Antibody substitutions at a loop site on a bacterial MORN repeat-containing protein

How does an antibody grip a surface made almost entirely of loops, where acidic side chains lie among nonpolar ones and stretches of backbone are exposed? It has to cover the greasy patches without leaving charges or peptide groups stranded away from water. That was the problem at this site on a bacterial MORN repeat-containing protein. All structures and binding effects here were computed rather than measured, and the predictions may be mistaken.

Target sequence: MDWLWTWSGTYFGYREGDNLWTYDGRHVGRFTGTDVFACDGAYLGELIGDNRLITDRAKLGWRQDGFTPFETRIVYACCADYIGYEMDAGYEDFPAPKALTAKHNRERAARRYRTREQADAAVF

Starting antibody Fv: VH: EVQLQQSGTVLARPGASVKMSCKASGYTFSYSRIHWVKQRPGQGLEWIGTIILSGDSISYNQKFKGKAKLTAVTSASTAYMEVSSLTNEDSAVYYCTRYLIKGGELKDYWGQGTSVTVSS VL: DVLMTQTPLSLPVSLGDQASISCRSSQSLLHSPNETALEWYLQKPGQSPKLLIYKASTRASGVPDRFSGSGSGTDFTLKISRVEAEDLGVYYCFQHPYGWTFGGGTKLEIK

Antibody residues are labelled HC (heavy chain) or LC (light chain), and unlabelled residues belong to the target. Numbering is sequential along each chain. In the starting model, CDR-H3 lay along Ile83 through Glu86, HC Arg33 formed a salt bridge with Asp81, and the light chain met Trp5, Ala80 and Tyr82. Each design was built on, and compared with, the best one so far, called the reference.

1. HC S57L replaced a CDR-H2 serine that had no persistent contact with the target. Predicted affinity fell sharply. The variant could not be placed confidently on the target, so the cause was unclear, though a bulky nonpolar group may have been a poor neighbour for nearby Thr10 and Asp81.

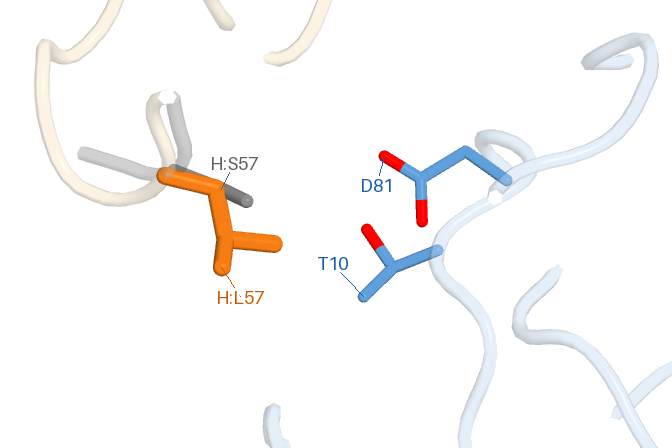
HC S57L overlaid on the reference pose near Thr10 and Asp81, with the old side chain gray, the new one orange and target residues blue. In every panel, a dashed line is a polar contact in that particular model; the description keeps to bonds found in a majority of the models.

2. HC I101F changed a CDR-H3 residue whose side chain rested against Ile83 and Tyr85 while its backbone hydrogen-bonded to those of Gly84 and Glu86. The substitution was predicted to be strongly deleterious, and no reliable pose emerged. Backbone pairing leaves a side chain little freedom to move, so a rigid ring may not have fitted where an aliphatic group did.

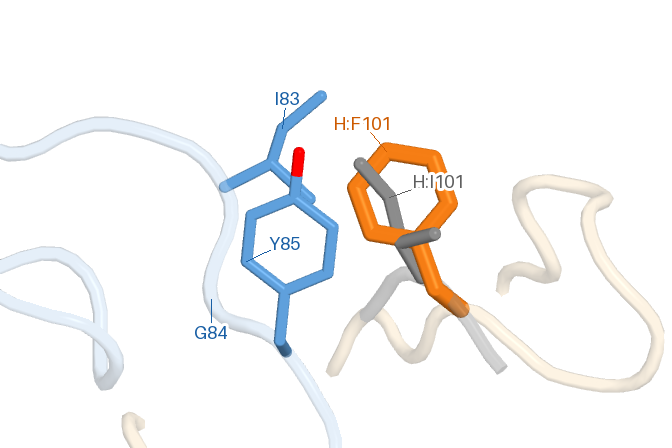
HC I101F overlaid on the reference pose beside Ile83, Gly84 and Tyr85.

3. HC Y31F removed the hydroxyl from a CDR-H1 tyrosine lying against Met87 and Asp93. This design was predicted to bind more weakly, and its placement was uncertain. The hydroxyl probably suited the acidic edge of this patch, although the tyrosine had shown no specific hydrogen bond.

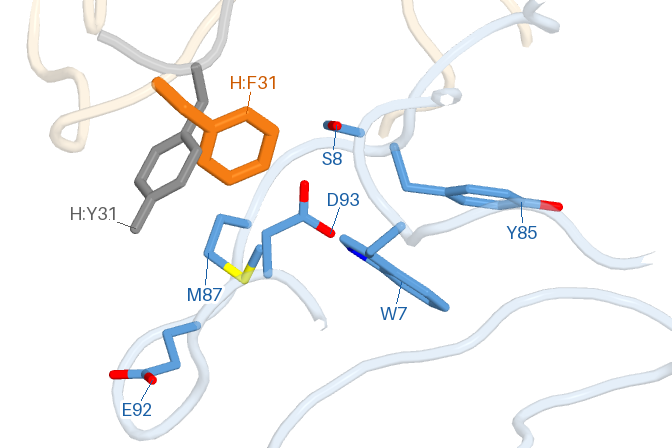
HC Y31F with surrounding residues including Met87, Glu92 and Asp93.

4. HC L100S shortened the CDR-H3 leucine that leaned on Glu86. The change was expected to hurt considerably, and the model settled on no clear binding mode. Glutamate has nonpolar methylenes beneath its charge, and leucine may have covered these, or supported the loop's shape, in a way serine could not.

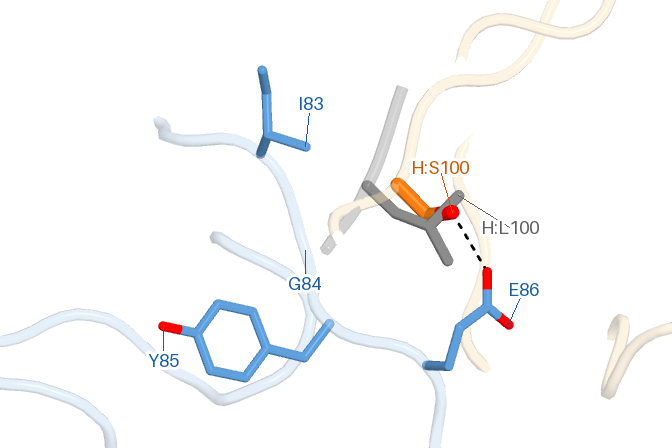
HC L100S beside the stretch from Ile83 to Glu86.

5. LC G99L added a side chain to a CDR-L3 glycine that only grazed Ala80. The predicted effect was neutral, and the reference was kept. The leucine found no lasting partner on the target, which suggested that extra nonpolar surface earns nothing unless it has something to cover.

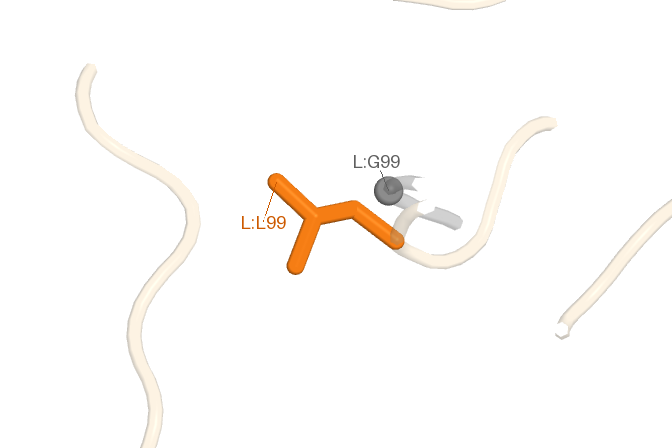
LC G99L with the reference overlaid on the new pose and no target residue close enough to be drawn.

6. HC L100Q exchanged the leucine against Glu86 for a polar residue of similar size. Predicted affinity dropped steeply, with no trustworthy pose. Since glutamine fared poorly just as serine had, size alone was probably insufficient, and leucine's branched, nonpolar shape seemed to matter.

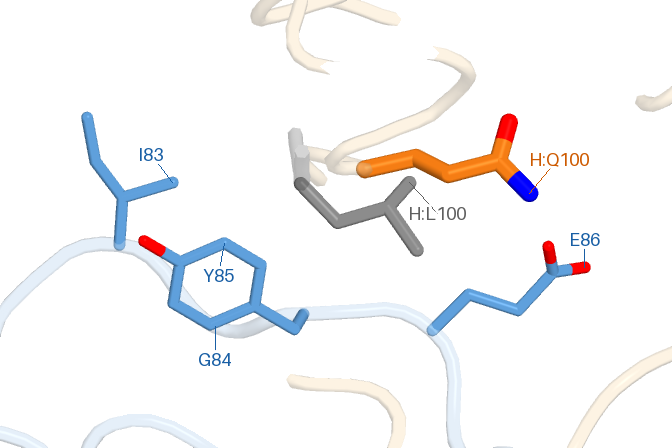
HC L100Q overlaid on the reference pose along Ile83 to Glu86.

7. HC I101R put a long cation in place of the isoleucine that contacted Ile83 and Tyr85 and paired with the target's backbone. The design was predicted to bind far more weakly and gave no dependable complex. Despite the acidic residues nearby, this side chain faced nonpolar neighbours, where shielding a charge from water would likely be costly.

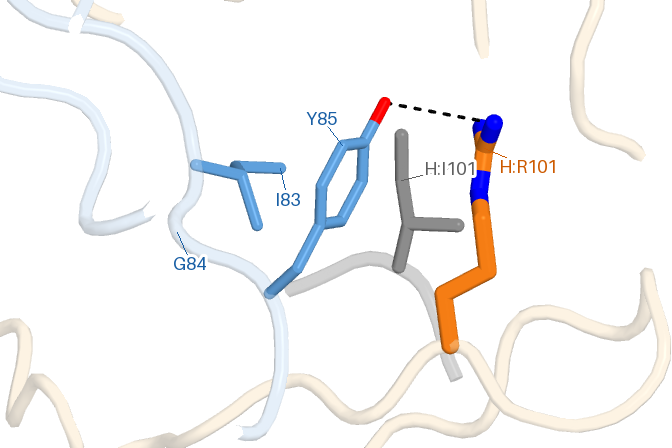
HC I101R next to Ile83, Gly84 and Tyr85.

8. HC L106F swapped another CDR-H3 leucine, which touched Ile83, for an aromatic residue. This was predicted to be strongly beneficial, and the design became the reference. HC Phe106 kept the Ile83 contact, and LC Tyr98 came to rest against Ala80. The broader ring plausibly covered Ile83 more completely and helped seat the neighbouring light-chain loop.

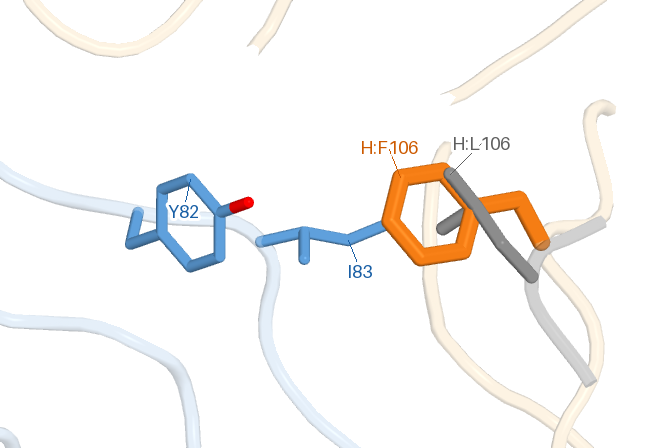
HC L106F beside Tyr82 and Ile83.

9. HC Y99L, HC L100R, HC K102Y and LC P33V were made together. HC Tyr99 had contacted Ile83, HC Leu100 and HC Lys102 had both met Glu86, and LC Pro33 had no steady partner. Predicted affinity fell a long way, and the pose was unresolved. No single substitution could be blamed, though losing HC Leu100 matched the earlier results at that position.

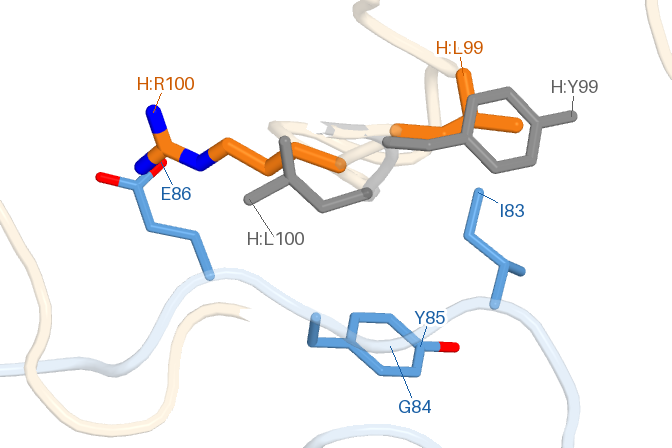
HC L100R and HC Y99L overlaid on the reference pose near Ile83 to Glu86.

10. HC F106M replaced the ring against Ile83 with a flexible thioether. It was expected to hurt badly, and no convincing pose was found. With phenylalanine ahead of both leucine and methionine, the position appeared to favor a broad, rigid surface over hydrophobicity alone.

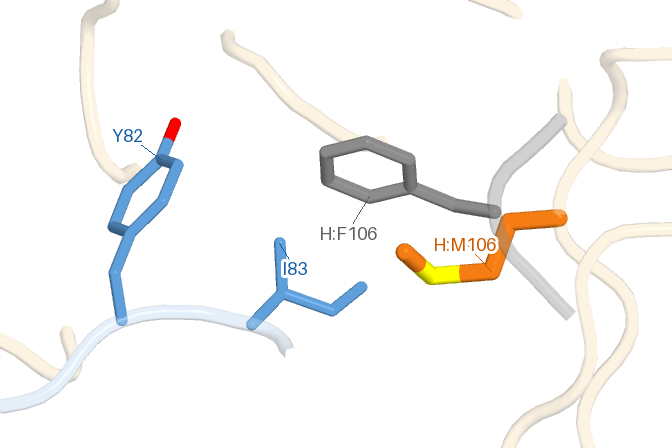
HC F106M overlaid on the reference pose beside Tyr82 and Ile83.

11. HC Y31F, HC Y99N, HC I101V and LC Y98R came as a set. In the reference, HC Tyr31 touched Met87, Glu92 and Asp93, HC Tyr99 touched Ile83, HC Ile101 held its place along Ile83 to Glu86, and LC Tyr98 met Ala80. The combination was predicted to be deleterious.

HC Phe31 retained only Met87, while HC Asn99 and HC Val101 preserved their predecessors' contacts. LC Arg98 hydrogen-bonded to the backbone of Cys78, and other light-chain contacts rearranged, but HC Arg33 lost its hydrogen bond to Thr10. HC Y31F was a reasonable suspect, having been unfavorable alone, though the others may have contributed.

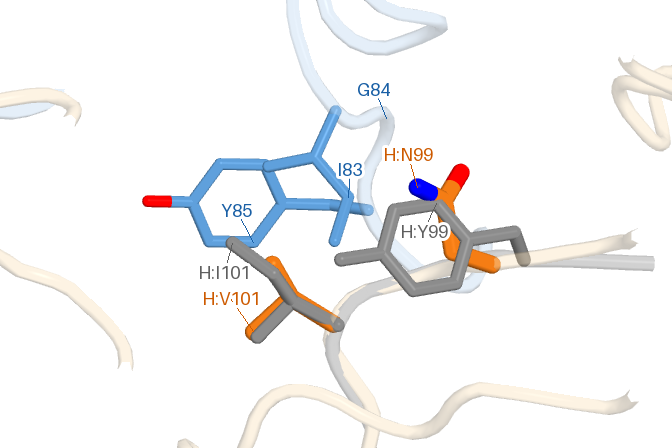
HC I101V and HC Y99N beside Ile83, Gly84 and Tyr85.

12. LC P97R changed a CDR-L3 proline that now lay against Tyr82. Predicted affinity rose, making this the new reference. Yet the arginine only brushed Ala80, and the contacts of LC His96 with Ile83 and LC Tyr98 with Ala80 disappeared. The contacts did not explain the gain; a freer backbone or added positive charge near an acidic surface were possibilities.

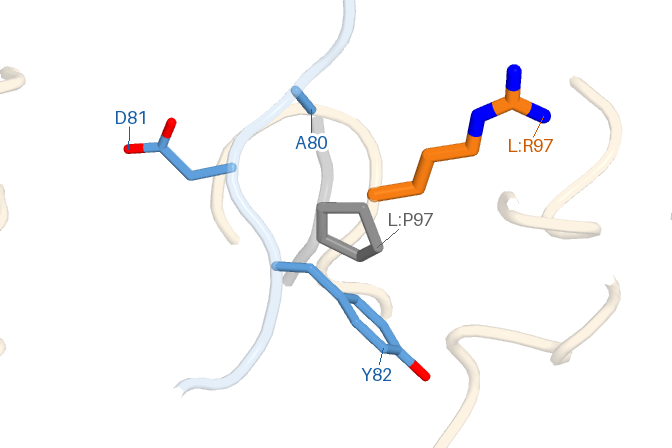
LC P97R near Ala80, Asp81 and Tyr82.

13. HC L100D and HC I101L altered the CDR-H3 pair running along Ile83 to Glu86. They were joined by LC H31P and LC S32Q in CDR-L1, where both old residues touched Trp5 and the histidine also touched Tyr82. This design was predicted to bind much more weakly and lacked a well-defined pose. An aspartate beside Glu86 could have been repelled, and proline could have distorted CDR-L1, but the effects were inseparable.

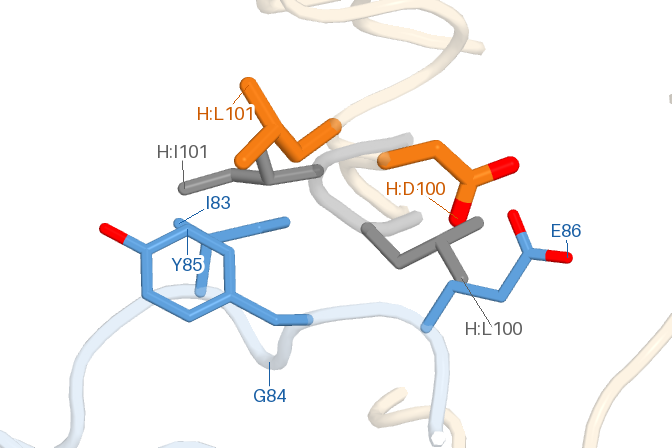
HC I101L and HC L100D along Ile83 to Glu86.

14. HC Y27K, HC Y31S and HC R33I reworked CDR-H1, alongside LC Y98H. HC Tyr27 had skimmed Glu86, HC Tyr31 had covered Met87, Glu92 and Asp93, and HC Arg33 had engaged Asp81 and the backbone of Ser8, while LC Tyr98 had no regular contact. The predicted loss of affinity was large, and the binding mode was uncertain. Isoleucine cannot form arginine's salt bridge, nor can serine match tyrosine's reach, so either might have contributed.

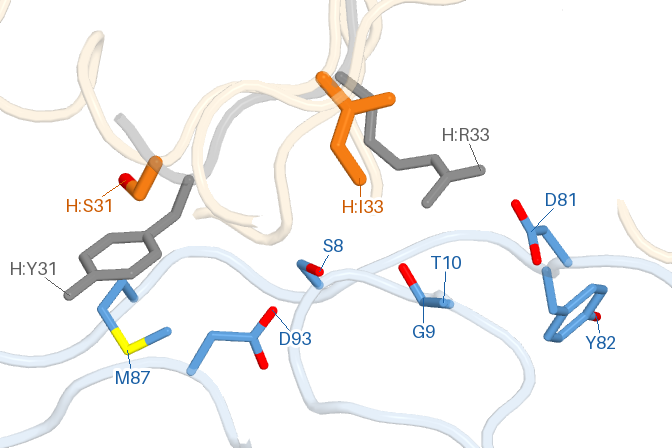
HC R33I and HC Y31S overlaid on the reference pose near Ser8, Thr10, Asp81, Met87 and Asp93.

15. HC I52L, HC Y99M, LC H31L and LC W100F spanned four loops. Beforehand, HC Ile52 only just reached Thr10, HC Tyr99 contacted Ile83, LC His31 contacted Trp5 and Tyr82, and LC Trp100 had no stable partner. Together they were expected to help, and the design became the reference.

The pose shifted. HC Leu52 met Ser8, HC Met99 stayed on Ile83, LC Leu31 kept Tyr82, and LC Phe100 nestled against Asp81, Tyr82 and Ile83. HC Ser57 and HC Ser59 gained hydrogen bonds to Thr10 and Asp81 respectively, while CDR-L1 gave up Trp5 and the bond from LC Glu35 to Tyr82. The smaller ring at LC position 100 may have allowed a closer fit, but no substitution could be credited individually.

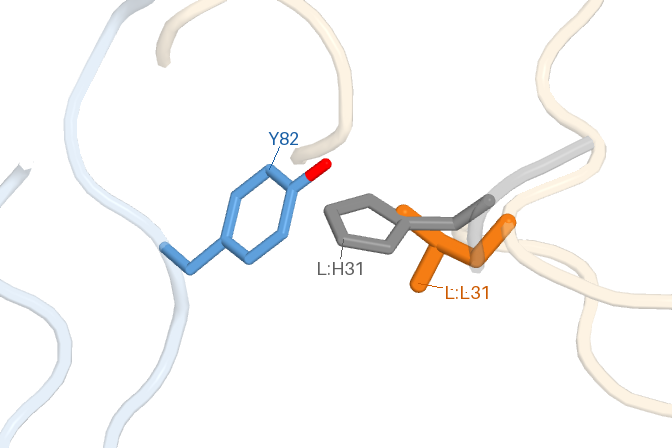
LC H31L beside Tyr82, with the previous reference overlaid on the new pose.

16. HC I101L moved a methyl branch on the residue contacting Ile83 and Tyr85. Predicted affinity was essentially unchanged, so isoleucine stayed. Leucine reproduced those contacts and the backbone hydrogen bonds to Gly84 and Glu86. A compact aliphatic side chain seemed to be what counted, whatever its branching.

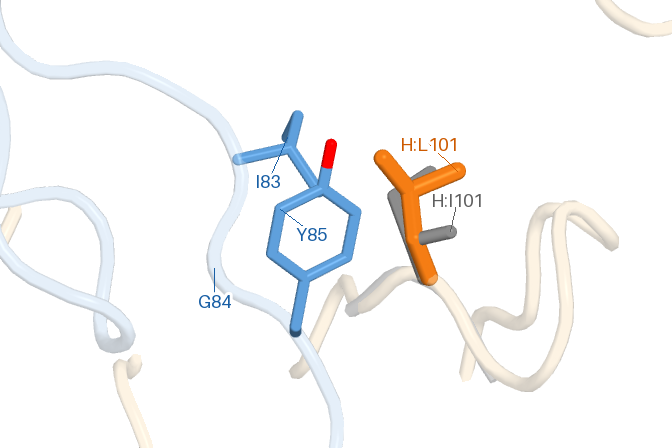
HC I101L next to Ile83, Gly84 and Tyr85.

17. HC S57H, HC L100A, LC H96F and LC F100N replaced residues that respectively hydrogen-bonded to Thr10, leaned on Glu86, touched Ile83 and covered Asp81 through Ile83. The set was predicted to be strongly deleterious.

In a shifted pose, HC His57 still touched Thr10 but hydrogen-bonded to Asp81, and LC Phe96 met Trp5, Tyr82 and the backbone of Ala80. LC Glu35 and LC Glu39 also gained hydrogen bonds. However, HC Ala100 and LC Asn100 scarcely reached the target. The new polar contacts probably could not make up for the lost central packing.

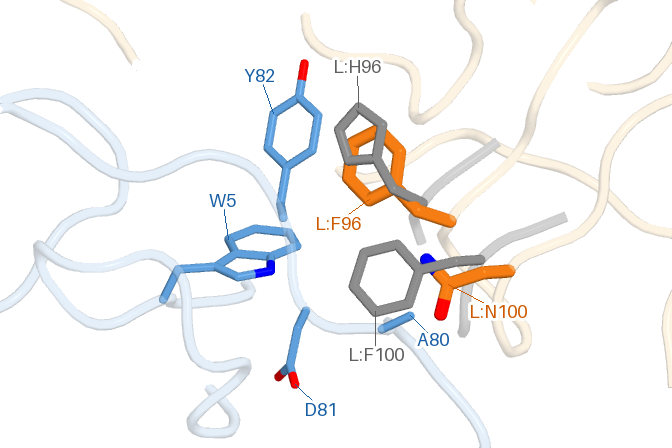
LC H96F and LC F100N near Trp5, Ala80, Asp81 and Tyr82, with the reference overlaid on the new pose.

Design 15 was the best overall, with a confidently modelled interface and much higher predicted affinity than the start. It carried HC I52L, Y99M and L106F, plus LC H31L, P97R and W100F.

Its sequence: VH: EVQLQQSGTVLARPGASVKMSCKASGYTFSYSRIHWVKQRPGQGLEWIGTILLSGDSISYNQKFKGKAKLTAVTSASTAYMEVSSLTNEDSAVYYCTRMLIKGGEFKDYWGQGTSVTVSS VL: DVLMTQTPLSLPVSLGDQASISCRSSQSLLLSPNETALEWYLQKPGQSPKLLIYKASTRASGVPDRFSGSGSGTDFTLKISRVEAEDLGVYYCFQHRYGFTFGGGTKLEIK

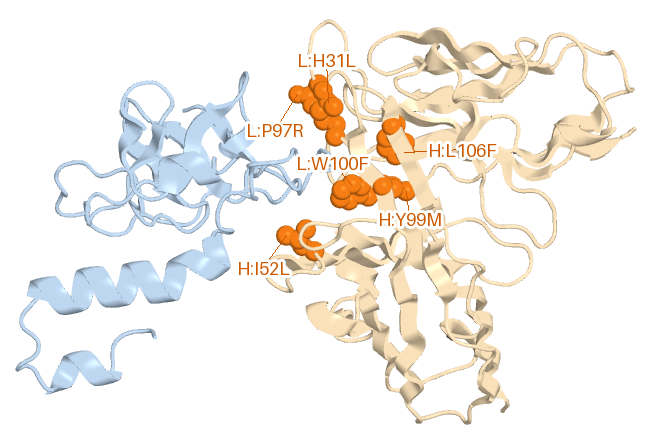
The whole final complex, with the target pale blue, the antibody pale orange and side chains that differ from the start as orange spheres.

The predictions favored a binder built around the target's stretch from Asp81 to Glu86. CDR-H3 paired with its backbone through a compact aliphatic residue, isoleucine or leucine, at HC position 101. HC Leu100 lay against Glu86, which also formed a salt bridge with HC Lys102. Phenylalanine was the preferred cover for Ile83 at HC position 106. HC Met99, LC Leu31 and LC Phe100 added nonpolar contact around Tyr82 and Ile83, though they were supported only as a group.

Around that core, the models favored tyrosine at HC position 31 for the patch of Met87, Glu92 and Asp93. HC Arg33, HC Ser57 and HC Ser59 supplied polar partners for Thr10 and Asp81, although their individual worth was less well established. Arginine was preferred to proline at LC position 97, for unclear reasons.

The predictions argued against small or polar replacements for HC Leu100, an aromatic ring or positive charge at HC position 101, methionine at HC position 106, leucine at HC position 57, and removing the hydroxyl of HC Tyr31.